# Substitutions in an antibody Fv directed at a DUF1330 domain

An arginine in a loop of the target stood out at this site, where it formed hydrogen bonds with the backbone of the antibody's CDR-H3. Around it lay hydrophobic helix surfaces and several acidic residues. The target was a DUF1330 domain-containing protein from Kibdelosporangium. All structures and outcomes here were computed rather than measured, and real binding may differ.

Target sequence: MSAYLLVEAKVRDESAVPAYNVLAARSIAQYDGRYLVRGASAEAENGEPLPSDQVVGVIEFPSMARLKQWHRSPEYAEAMAVRDRAVDVRLLFVDGNV

Starting Fv: VH: EVQLQQSGAEIVRSGASVKLSCAASGFTSNKILIHWVKQRPEQGLEWIGWILIDQGVTAYAPKFQGKATMTADTSSNTAYLQLSRLTSEDTAVYFCNGLDLTSPKLDETYWGQGTTLTVSS VL: DVLMTQTPLSLPVSLGDQASISCRSSQSLVFSNGYTALEWYLQKPGQSPKLLIYKVSERASGVPDRFSGSGSGTDFTLKISRVEAEDLGVYYCFQHFGTSWTFGGGTKLEIK

The two are predicted to dock like this:
């Protein structure tokens, strides 16, 4: 059963973003993750609108177990070390519907 | 004190290769991003690429693909720029610029003093 | 490649004058979240470049308030409200949109 990493992100420092993206993408690929959506704008149908400077990502992993392996991986830790400089981010882990 | 110390001036024959260095010291983390910038005489600045020292990951400007190779030594915290098949077009001052990708200060960057490369025929 | 066109190439001024330097990019430098990847640098003779302005209009630490940046999309301007002797040198705009980063051709600010 697939699991999904939902990303809400806002650029903090674009000069750091390319390095962060390379490290993050490398780590995701090593754990069989696949980008379904890369940094897209989203519209709120109701409730509080998303900030105009915020983008959304969706990454599919083969399972919640594999997604969590990625999240605690040494490979993602290298990306996480530069993440706060590059972006303000919220990550949500969503188990796929059975 | 944060410093980027670049290697000394080089005079190299056309057709040869050269390796320039940029040694980082005084940074509080190991996530140091080094940019290389070329400045030909009486011309502007050209971005060559960046390298993240501890991971060795790179990106190059398309013009420098195949001309430039960036490497790093994590134990000495030093970035290298190798230029191959040198021509007179490679005669320039080469600068390195560094920033700590863990720092919250968005304007904090450091420049090396530049290395003059002269390509002789 | 994003091309950066700077004008003028040379800007002679008297001390105390206002100076204005223009930079135009061949495509928008604005990311989908509104971030604009445009910086200004000053290189004094015999020195390395120094960051003046980042994110179009933010002054770097220690940069005097007589320097101001403005613009959006593809058109950007650096202004110096009253030129001082230490402001002389070559000014570069720089874009870091995506993976292809480029400098403008430079504007030499000099005393006439």
């Amino acid at each position: 059963m697939s699991a999904y990493l939902l990303v809400e992100a806002k650029v903090r420092d674009e000069s750091a973003v390319p390095a962060y993206n390379v490290l993050a993408a490398r780590s995701i690929a090593q754990y069989d993750g696949r980008y379904l959506v890369r940094g897209a704008s989203a519209e709120a149908e109701n409730g509080e609108p998303l900030p105009s400077d915020q983008v959304v990502g969706v990454i599919e992993f083969p399972s919640m177990a594999r997604l969590k392996q990625w999240h605690r991986s040494p490979e993602y830790a290298e990306a996480m070390a530069v993440r706060d400089r590059a972006v303000d981010v919220r990550l949500l882990f969503v188990d796929g519907n059975v | 004190e944060v410093q980027l110390q670049q290697s000394g001036a080089e005079i190299v024959r056309s057709g040869a290769s050269v390796k320039l260095s940029c040694a980082a010291s005084g940074f509080t983390s190991n996530k140091i991003l080094i940019h290389w910038v070329k400045q030909r005489p009486e011309q502007g600045l050209e971005w060559i690429g960046w390298i993240l020292i501890d991971q060795g990951v790179t990106a190059y400007a398309p013009k420098f693909q195949g001309k430039a190779t960036m490497t790093a030594d994590t134990s000495s915290n030093t970035a290298y720029l190798q230029l191959s098949r040198l021509t007179s077009e490679d005669t320039a001052v080469y600068f390195c610029n560094g920033l700590d990708l863990t720092s919250p200060k968005l304007d904090e960057t450091y420049w090396g003093q530049g290395t003059t490369l002269t390509v002789s025929s | 490649d994003v091309l950066m066109t700077q004008t003028p190439l040379s800007l002679p001024v008297s001390l105390g004058d206002q100076a204005s330097i223009s930079c135009r990019s061949s495509q928008s430098l604005v990311f989908s979240n509104g971030y604009t990847a445009l910086e200004w640098y000053l290189q004094k003779p015999g020195q390395s470049p120094k960051l003046l302005i980042y994110k179009v209009s933010e002054r770097a630490s220690g940069v005097p308030d007589r320097f101001s940046g403005s613009g959006s999309g593809t058109d950007f301007t650096l202004k110096i409200s009253r030129v001082e002797a230490e402001d002389l040198g070559v000014y570069y705009c720089f874009q870091h949109f995506g993976t292809s980063w480029t400098f403008g051709g430079g504007t030499k600010l000099e005393i006439k």

Heavy- and light-chain residues carry the prefixes H: and L:, and target residues carry none. Numbering is sequential along each chain. Each round was built on the running best and compared with it.

## Round 1: H:L101Y + L:Y35K

H:L101Y + L:Y35K made predicted binding far weaker, and the variant could not be placed reliably. In CDR-H3, H:L101 had rested against A16 and V82, where tyrosine may have been too bulky. In CDR-L1, L:Y35 had covered V11, D13 and E14 and hydrogen-bonded to the E14 backbone. The starting design remained the running best.

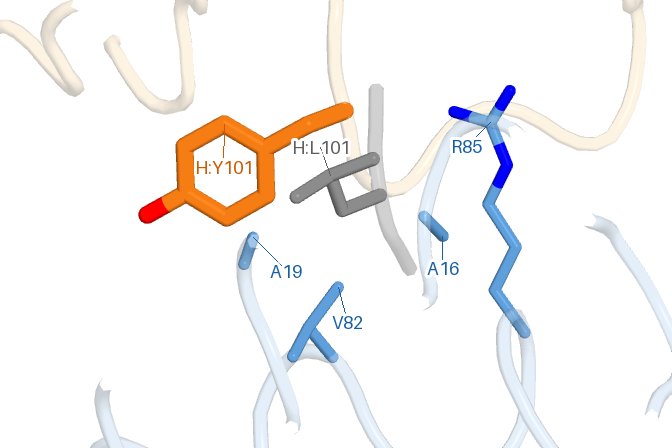
H:L101Y near A16, V82 and R85, with the old side chain gray, the new one orange and target residues blue. Here and below, any dashes link polar atoms that lie close in one sampled model; a bond that most other predictions lack is treated as absent in the text.

## Round 2: H:K31H + H:P104R + L:F31Y

With H:K31H + H:P104R + L:F31Y, predicted affinity fell sharply, and no dependable complex emerged. H:K31 in CDR-H1 had contacted A81 and V82 and formed a salt bridge with E78, while L:F31 had lain against E14. H:P104 had lacked a steady partner. The cause could not be assigned, and the set was discarded.

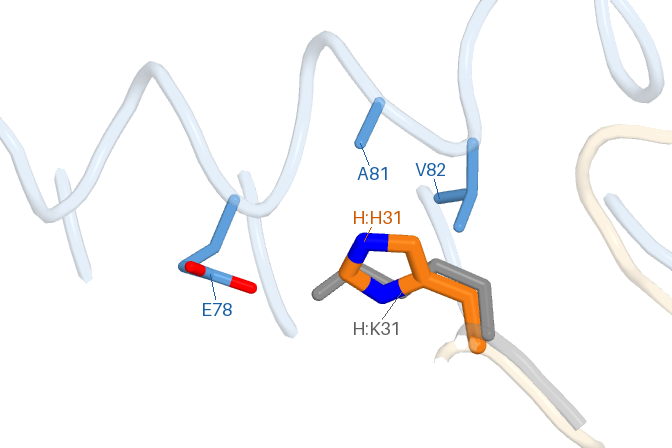
H:K31H beside E78, A81 and V82.

## Round 3: H:V57I + H:P104R + L:Y35H + L:W101Y

The modelled interface improved with H:V57I + H:P104R + L:Y35H + L:W101Y, which became the running best. H:R104 formed a salt bridge with D84 where proline had offered nothing, although it also approached the like charge of R12. L:H35 gave up D13 but hydrogen-bonded to E14 and the V11 backbone, and L:K55 gained a bond to the R12 backbone. H:I57 kept the valine's hydrophobic contacts with V22 and L23. L:Y101 only grazed P18, whereas tryptophan had covered S15 and P18. The new polar pairings plausibly outweighed that loss.

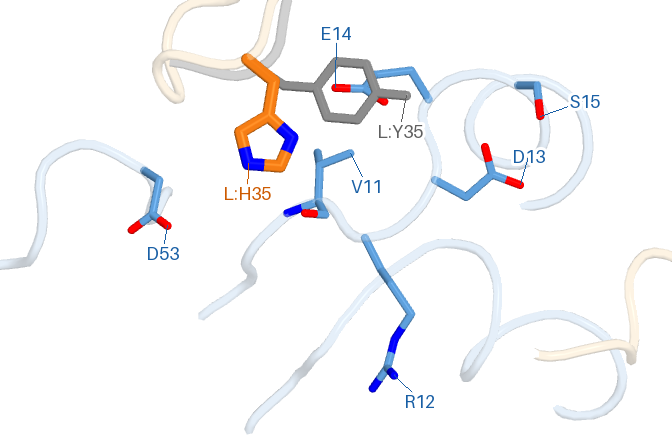
L:Y35H among V11, R12, D13, E14 and D53.

## Round 4: H:K31M + L:H35R + L:G98F

H:K31M + L:H35R + L:G98F was expected to hurt considerably and was dropped. H:M31 retained V82 but lost A81 and the E78 salt bridge. L:R35 paired with E14 but lacked the histidine's bond to the V11 backbone, and L:F98 found no steady partner where glycine had skimmed P18. Neighbouring L:F31 and L:N33 also lost contacts, suggesting that CDR-L1 fitted less well.

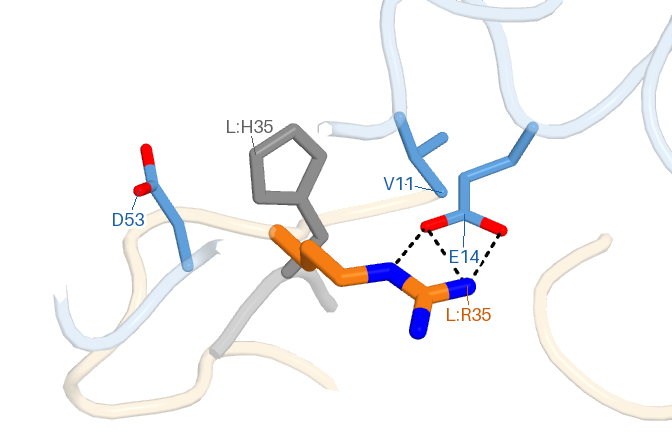
L:H35R with V11, E14 and D53.

## Round 5: H:L52D + H:D54Y + L:T36I

The predicted effect of H:L52D + H:D54Y + L:T36I was strongly negative, so the running best stood. H:Y54 replaced a like-charge approach to E78 with a hydrogen bond, but adjacent H:Q55 lost its bonds to R26 and E78. H:D52 traded a light contact with L23 for one with A19, placing a charge beside a hydrophobic surface, which was probably unfavorable. L:I36 lost the threonine's faint contact with E14.

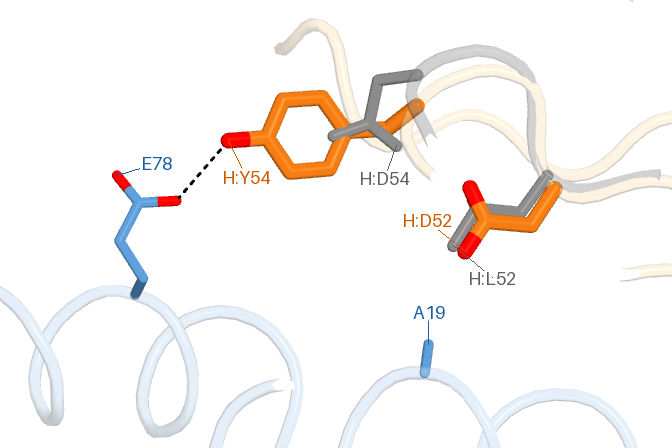
H:D54Y and H:L52D near A19 and E78, with the old binder laid onto the new pose.

## Round 6: H:L52G + H:E108R

After H:L52G + H:E108R, predicted binding was much weaker and the binding geometry uncertain; neither was kept. The original residues had only brushed L23 and R85, respectively. Glycine may have loosened CDR-H2, or the new arginine may have repelled R85.

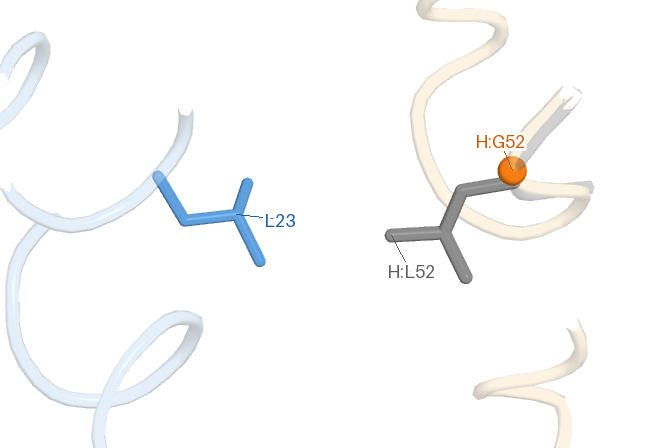
H:L52G near L23, with the variant laid onto the earlier design's pose.

## Round 7: H:L99V + H:L101K + H:L106I + L:Y101F

Predicted affinity dropped steeply for H:L99V + H:L101K + H:L106I + L:Y101F, which had no trustworthy placement and was set aside. Lysine put a charge where H:L101 had met A16 and V82, making it a plausible cause. The other substitutions were conservative: H:L106 had contacted D13, H:L99 had skirted S15 and R85, and L:Y101 had grazed P18.

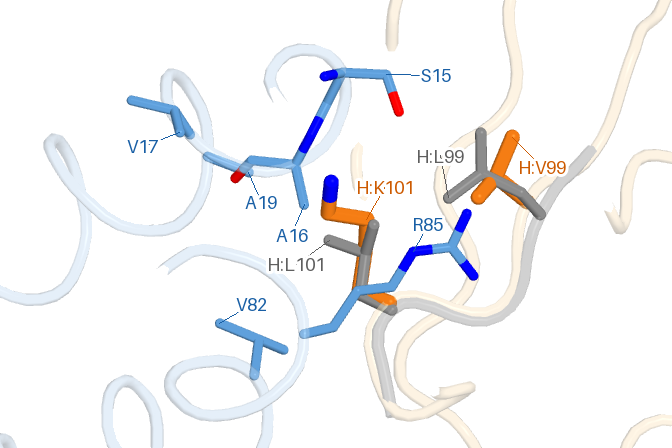
H:L101K and H:L99V near S15, A16, V82 and R85, with the variant laid onto the earlier design's pose.

## Round 8: H:D54Y + L:F31S + L:N33H

With H:D54Y + L:F31S + L:N33H the modelled interface deteriorated, and the running best was unchanged. H:Y54 reached V82 and the E78 backbone, but the H:K31 salt bridge disappeared. As in round 5, H:Q55 lost its bond to R26, hinting that tyrosine disturbed its neighbours. L:S31 replaced ring contact with E14 by a hydrogen bond, and L:H33 kept V11 while exchanging D53 for V55.

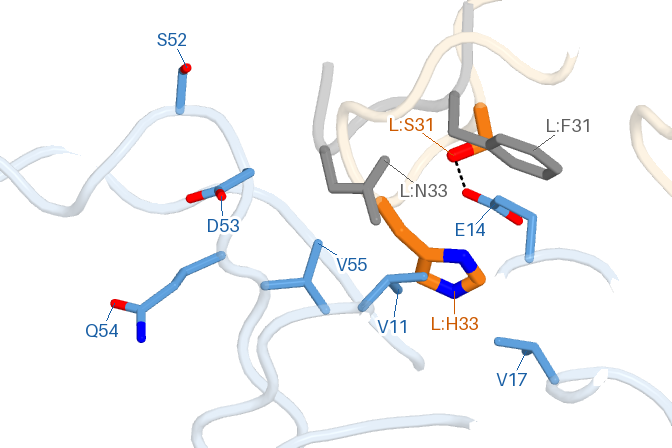
L:N33H and L:F31S near V11, E14, D53 and V55.

## Round 9: L:F31L + L:K55D

L:F31L + L:K55D weakened predicted binding and was not retained. Leucine still lay against E14, but L:D55 in CDR-L2 lost the lysine's hydrogen bond to the R12 backbone. Aspartate is shorter and cannot donate such a bond to a carbonyl. L:H35 also disengaged from E14, and L:H96 from S15.

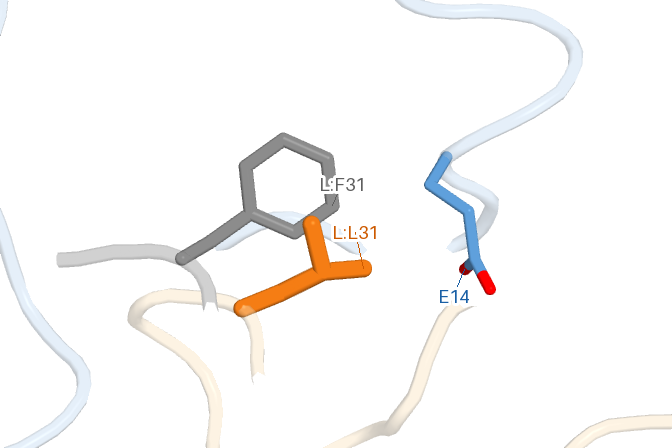
L:F31L against E14.

## Round 10: H:L33V + H:L101I + H:R104P + L:H35D

H:L33V + H:L101I + H:R104P + L:H35D had a large negative predicted effect, gave no credible complex and was rejected. Proline removed the arginine that had paired with D84, and L:D35 brought an acid to a position facing E14. The smaller changes altered leucines that had met A16 and V82 (H:L101) or lightly touched S15 and A19 (H:L33).

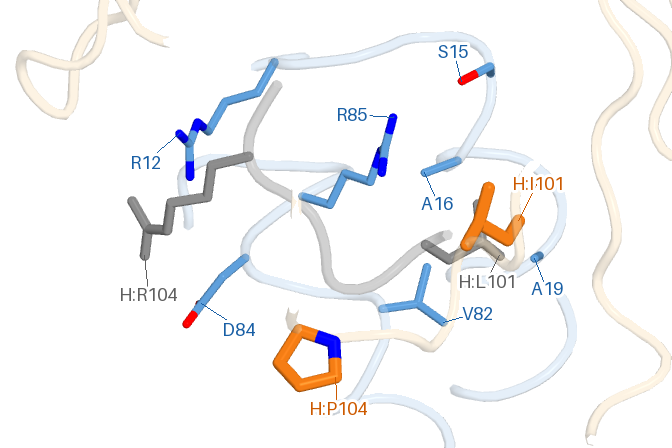
H:L101I and H:R104P near R12, A16, V82, D84 and R85.

## Round 11: H:D100Y + H:T102D + H:S103G + L:F31L

H:D100Y + H:T102D + H:S103G + L:F31L was expected to hurt badly and, lacking a settled pose, went no further. H:D100 and H:S103 had bonded to R85 through their backbones, with H:T102 just reaching A81 between them. Such bonds depend on loop shape, which these substitutions may have changed. The L:F31 ring beside E14 was also removed.

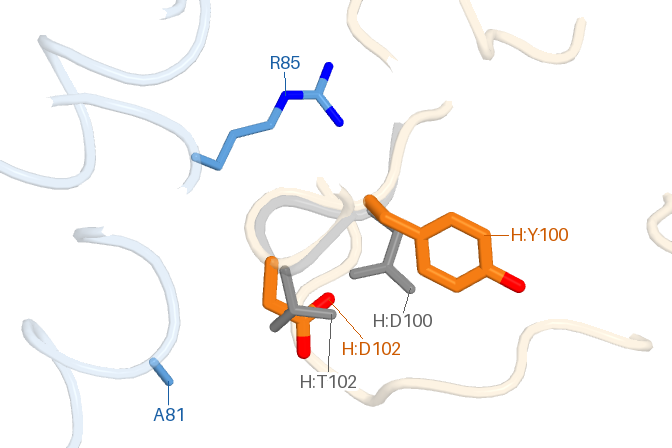
H:D100Y and H:T102D near A81 and R85.

## Round 12: H:K31H + H:L106E + L:N33S

Predicted affinity rose with H:K31H + H:L106E + L:N33S, the new running best. H:E106 met R12, a complementary charge, where leucine had met D13, and its backbone bonded to R85. Nearby, H:L101 gained a backbone-to-backbone bond with R85 and H:R104 a salt bridge with D88, although H:S103 lost its R85 bond. L:S33 kept V11, released D53 and hydrogen-bonded to E14 as L:H35 ceased to. H:H31 held A81 and V82, showing that the E78 salt bridge was dispensable in this combination.

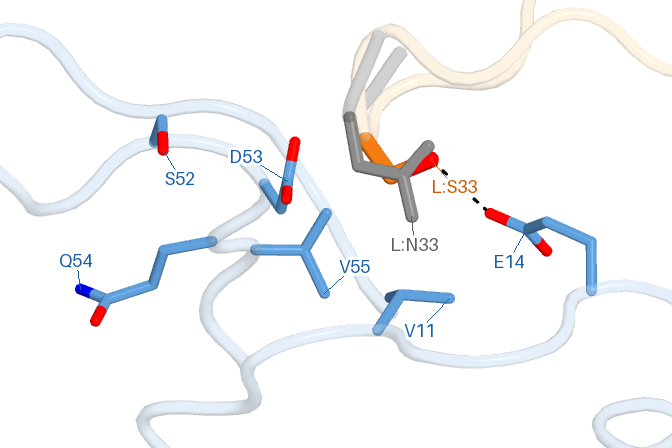
L:N33S with V11, E14 and D53.

## Round 13: H:D107E + H:E108R + L:F31L

The modelled interface deteriorated markedly under H:D107E + H:E108R + L:F31L, and the set was abandoned. H:D107 had grazed R85 and the H:E108 backbone had bonded to it; neither replacement held a steady contact. The new H:L101–R85 and H:R104–D88 pairings also vanished, while L:L31 stayed against E14. As in round 6, an added positive charge near R85 may have unsettled CDR-H3.

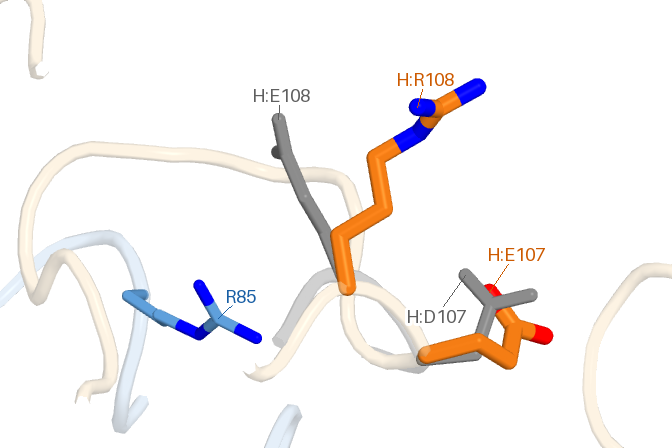
H:E108R and H:D107E beside R85.

## Round 14: H:L33E + H:S103T + L:H35Q

For H:L33E + H:S103T + L:H35Q, predicted binding was weaker, and the running best stayed. The Fv adopted a different pose, in which H:E33 formed a salt bridge with R26 in place of the leucine's slight contacts with S15 and A19. L:Q35 lost the histidine's contacts with V11, E14 and D53, and H:T103 no longer skimmed R85. The new ion pair apparently did not compensate.

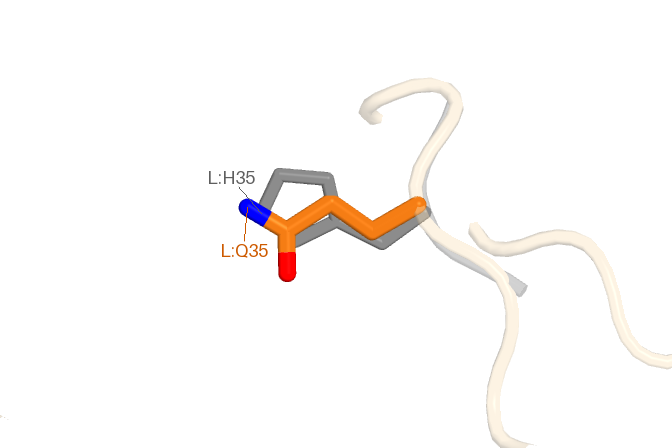
L:H35Q, with the old binder laid onto the new pose and no target residue close enough to be drawn.

## Round 15: H:D54S + L:S32D

H:D54S + L:S32D was expected to help and was carried forward as the running best. Neither residue at H:54 had a steady partner. L:D32 lightly touched G39, S41 and V55, as serine had, and added A40; elsewhere, H:R104 settled against R12. These small shifts did not explain the gain, though removing an acid once close to E78 may have eased repulsion.

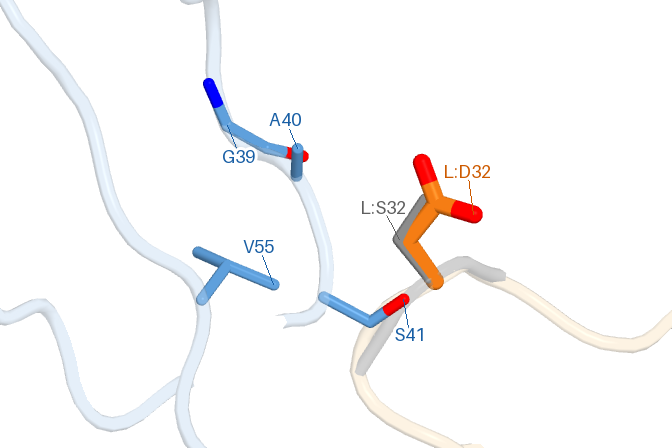
L:S32D near G39, A40, S41 and V55.

## Round 16: H:H31N + H:L33T + H:I57R + L:S33G

Predicted affinity fell greatly with H:H31N + H:L33T + H:I57R + L:S33G, which could not be positioned with confidence and was discarded. H:I57 had covered A19, V22 and L23, a hydrophobic patch near R26 that probably suited arginine poorly. Glycine removed the L:S33 hydroxyl available to E14. The remaining substitutions replaced the H:H31 ring against A81 and V82 and the leucine bordering S15 and A19.

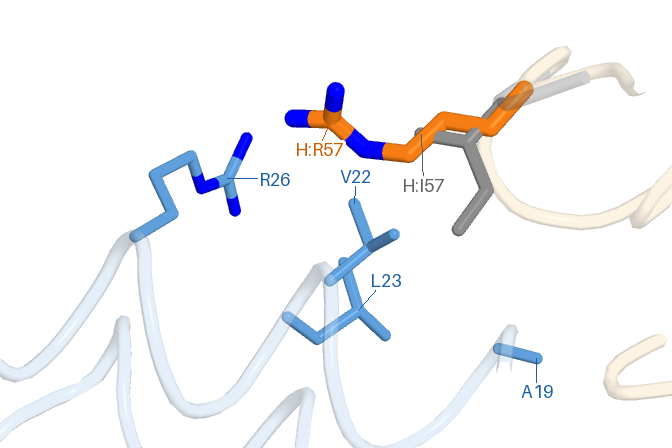
H:I57R facing A19, V22, L23 and R26.

## Round 17: H:E106S + L:F31K + L:Y101T

The predicted effect of H:E106S + L:F31K + L:Y101T was negative, leaving the running best in place. H:S106 kept D13 and bonded to the R12 backbone, but lost the glutamate's charge and the backbone bond to R85. L:K31 added a salt bridge with E14, yet L:H96 lost contact with that residue, and L:T101 no longer reached P18. Again, a salt bridge to E14 did not offset the accompanying changes.

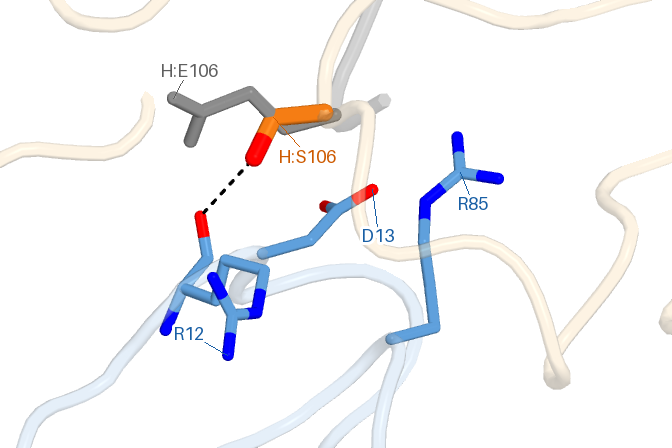
H:E106S with R12, D13 and R85.

## The final design and what the target favors

The best design overall came from round 15, with predicted binding far stronger than at the start and a confidently modelled interface. It carried H:K31H + H:D54S + H:V57I + H:P104R + H:L106E + L:S32D + L:N33S + L:Y35H + L:W101Y.

Final Fv: VH: EVQLQQSGAEIVRSGASVKLSCAASGFTSNHILIHWVKQRPEQGLEWIGWILISQGITAYAPKFQGKATMTADTSSNTAYLQLSRLTSEDTAVYFCNGLDLTSRKEDETYWGQGTTLTVSS VL: DVLMTQTPLSLPVSLGDQASISCRSSQSLVFDSGHTALEWYLQKPGQSPKLLIYKVSERASGVPDRFSGSGSGTDFTLKISRVEAEDLGVYYCFQHFGTSYTFGGGTKLEIK

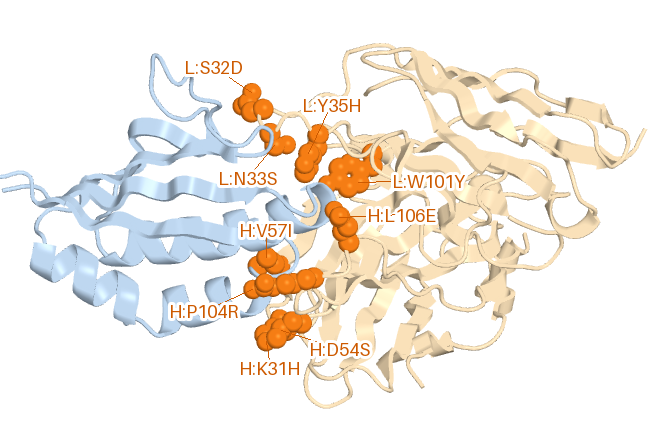
The final complex, with the target pale blue, the binder pale orange and side chains that differ from the start as orange spheres.

No substitution was tested alone, so these preferences are inferences. The predictions favored a CDR-H3 that engaged R85 through the backbones of H:D100, H:L101, H:E106 and H:E108, with arginine at H:104 for D84 and D88 and glutamate at H:106 beside R12. The helices were best served by leucine at H:101 against A16 and V82, isoleucine at H:57 and H:W50 over the P18–L23 stretch, and H:H31 against A81 and V82. H:Q55 supplied a hydrogen bond to R26.

Around V11 and E14, the predictions favored the rings of L:F31, L:H35 and L:H96 and a small polar residue at L:33, with L:K55 reaching the R12 backbone. They disfavored every set that replaced H:L101, L:F31, H:L33 or H:L52, introduced arginine at H:108 or tyrosine at H:54, or placed a charged side chain at H:57, H:101 or L:35.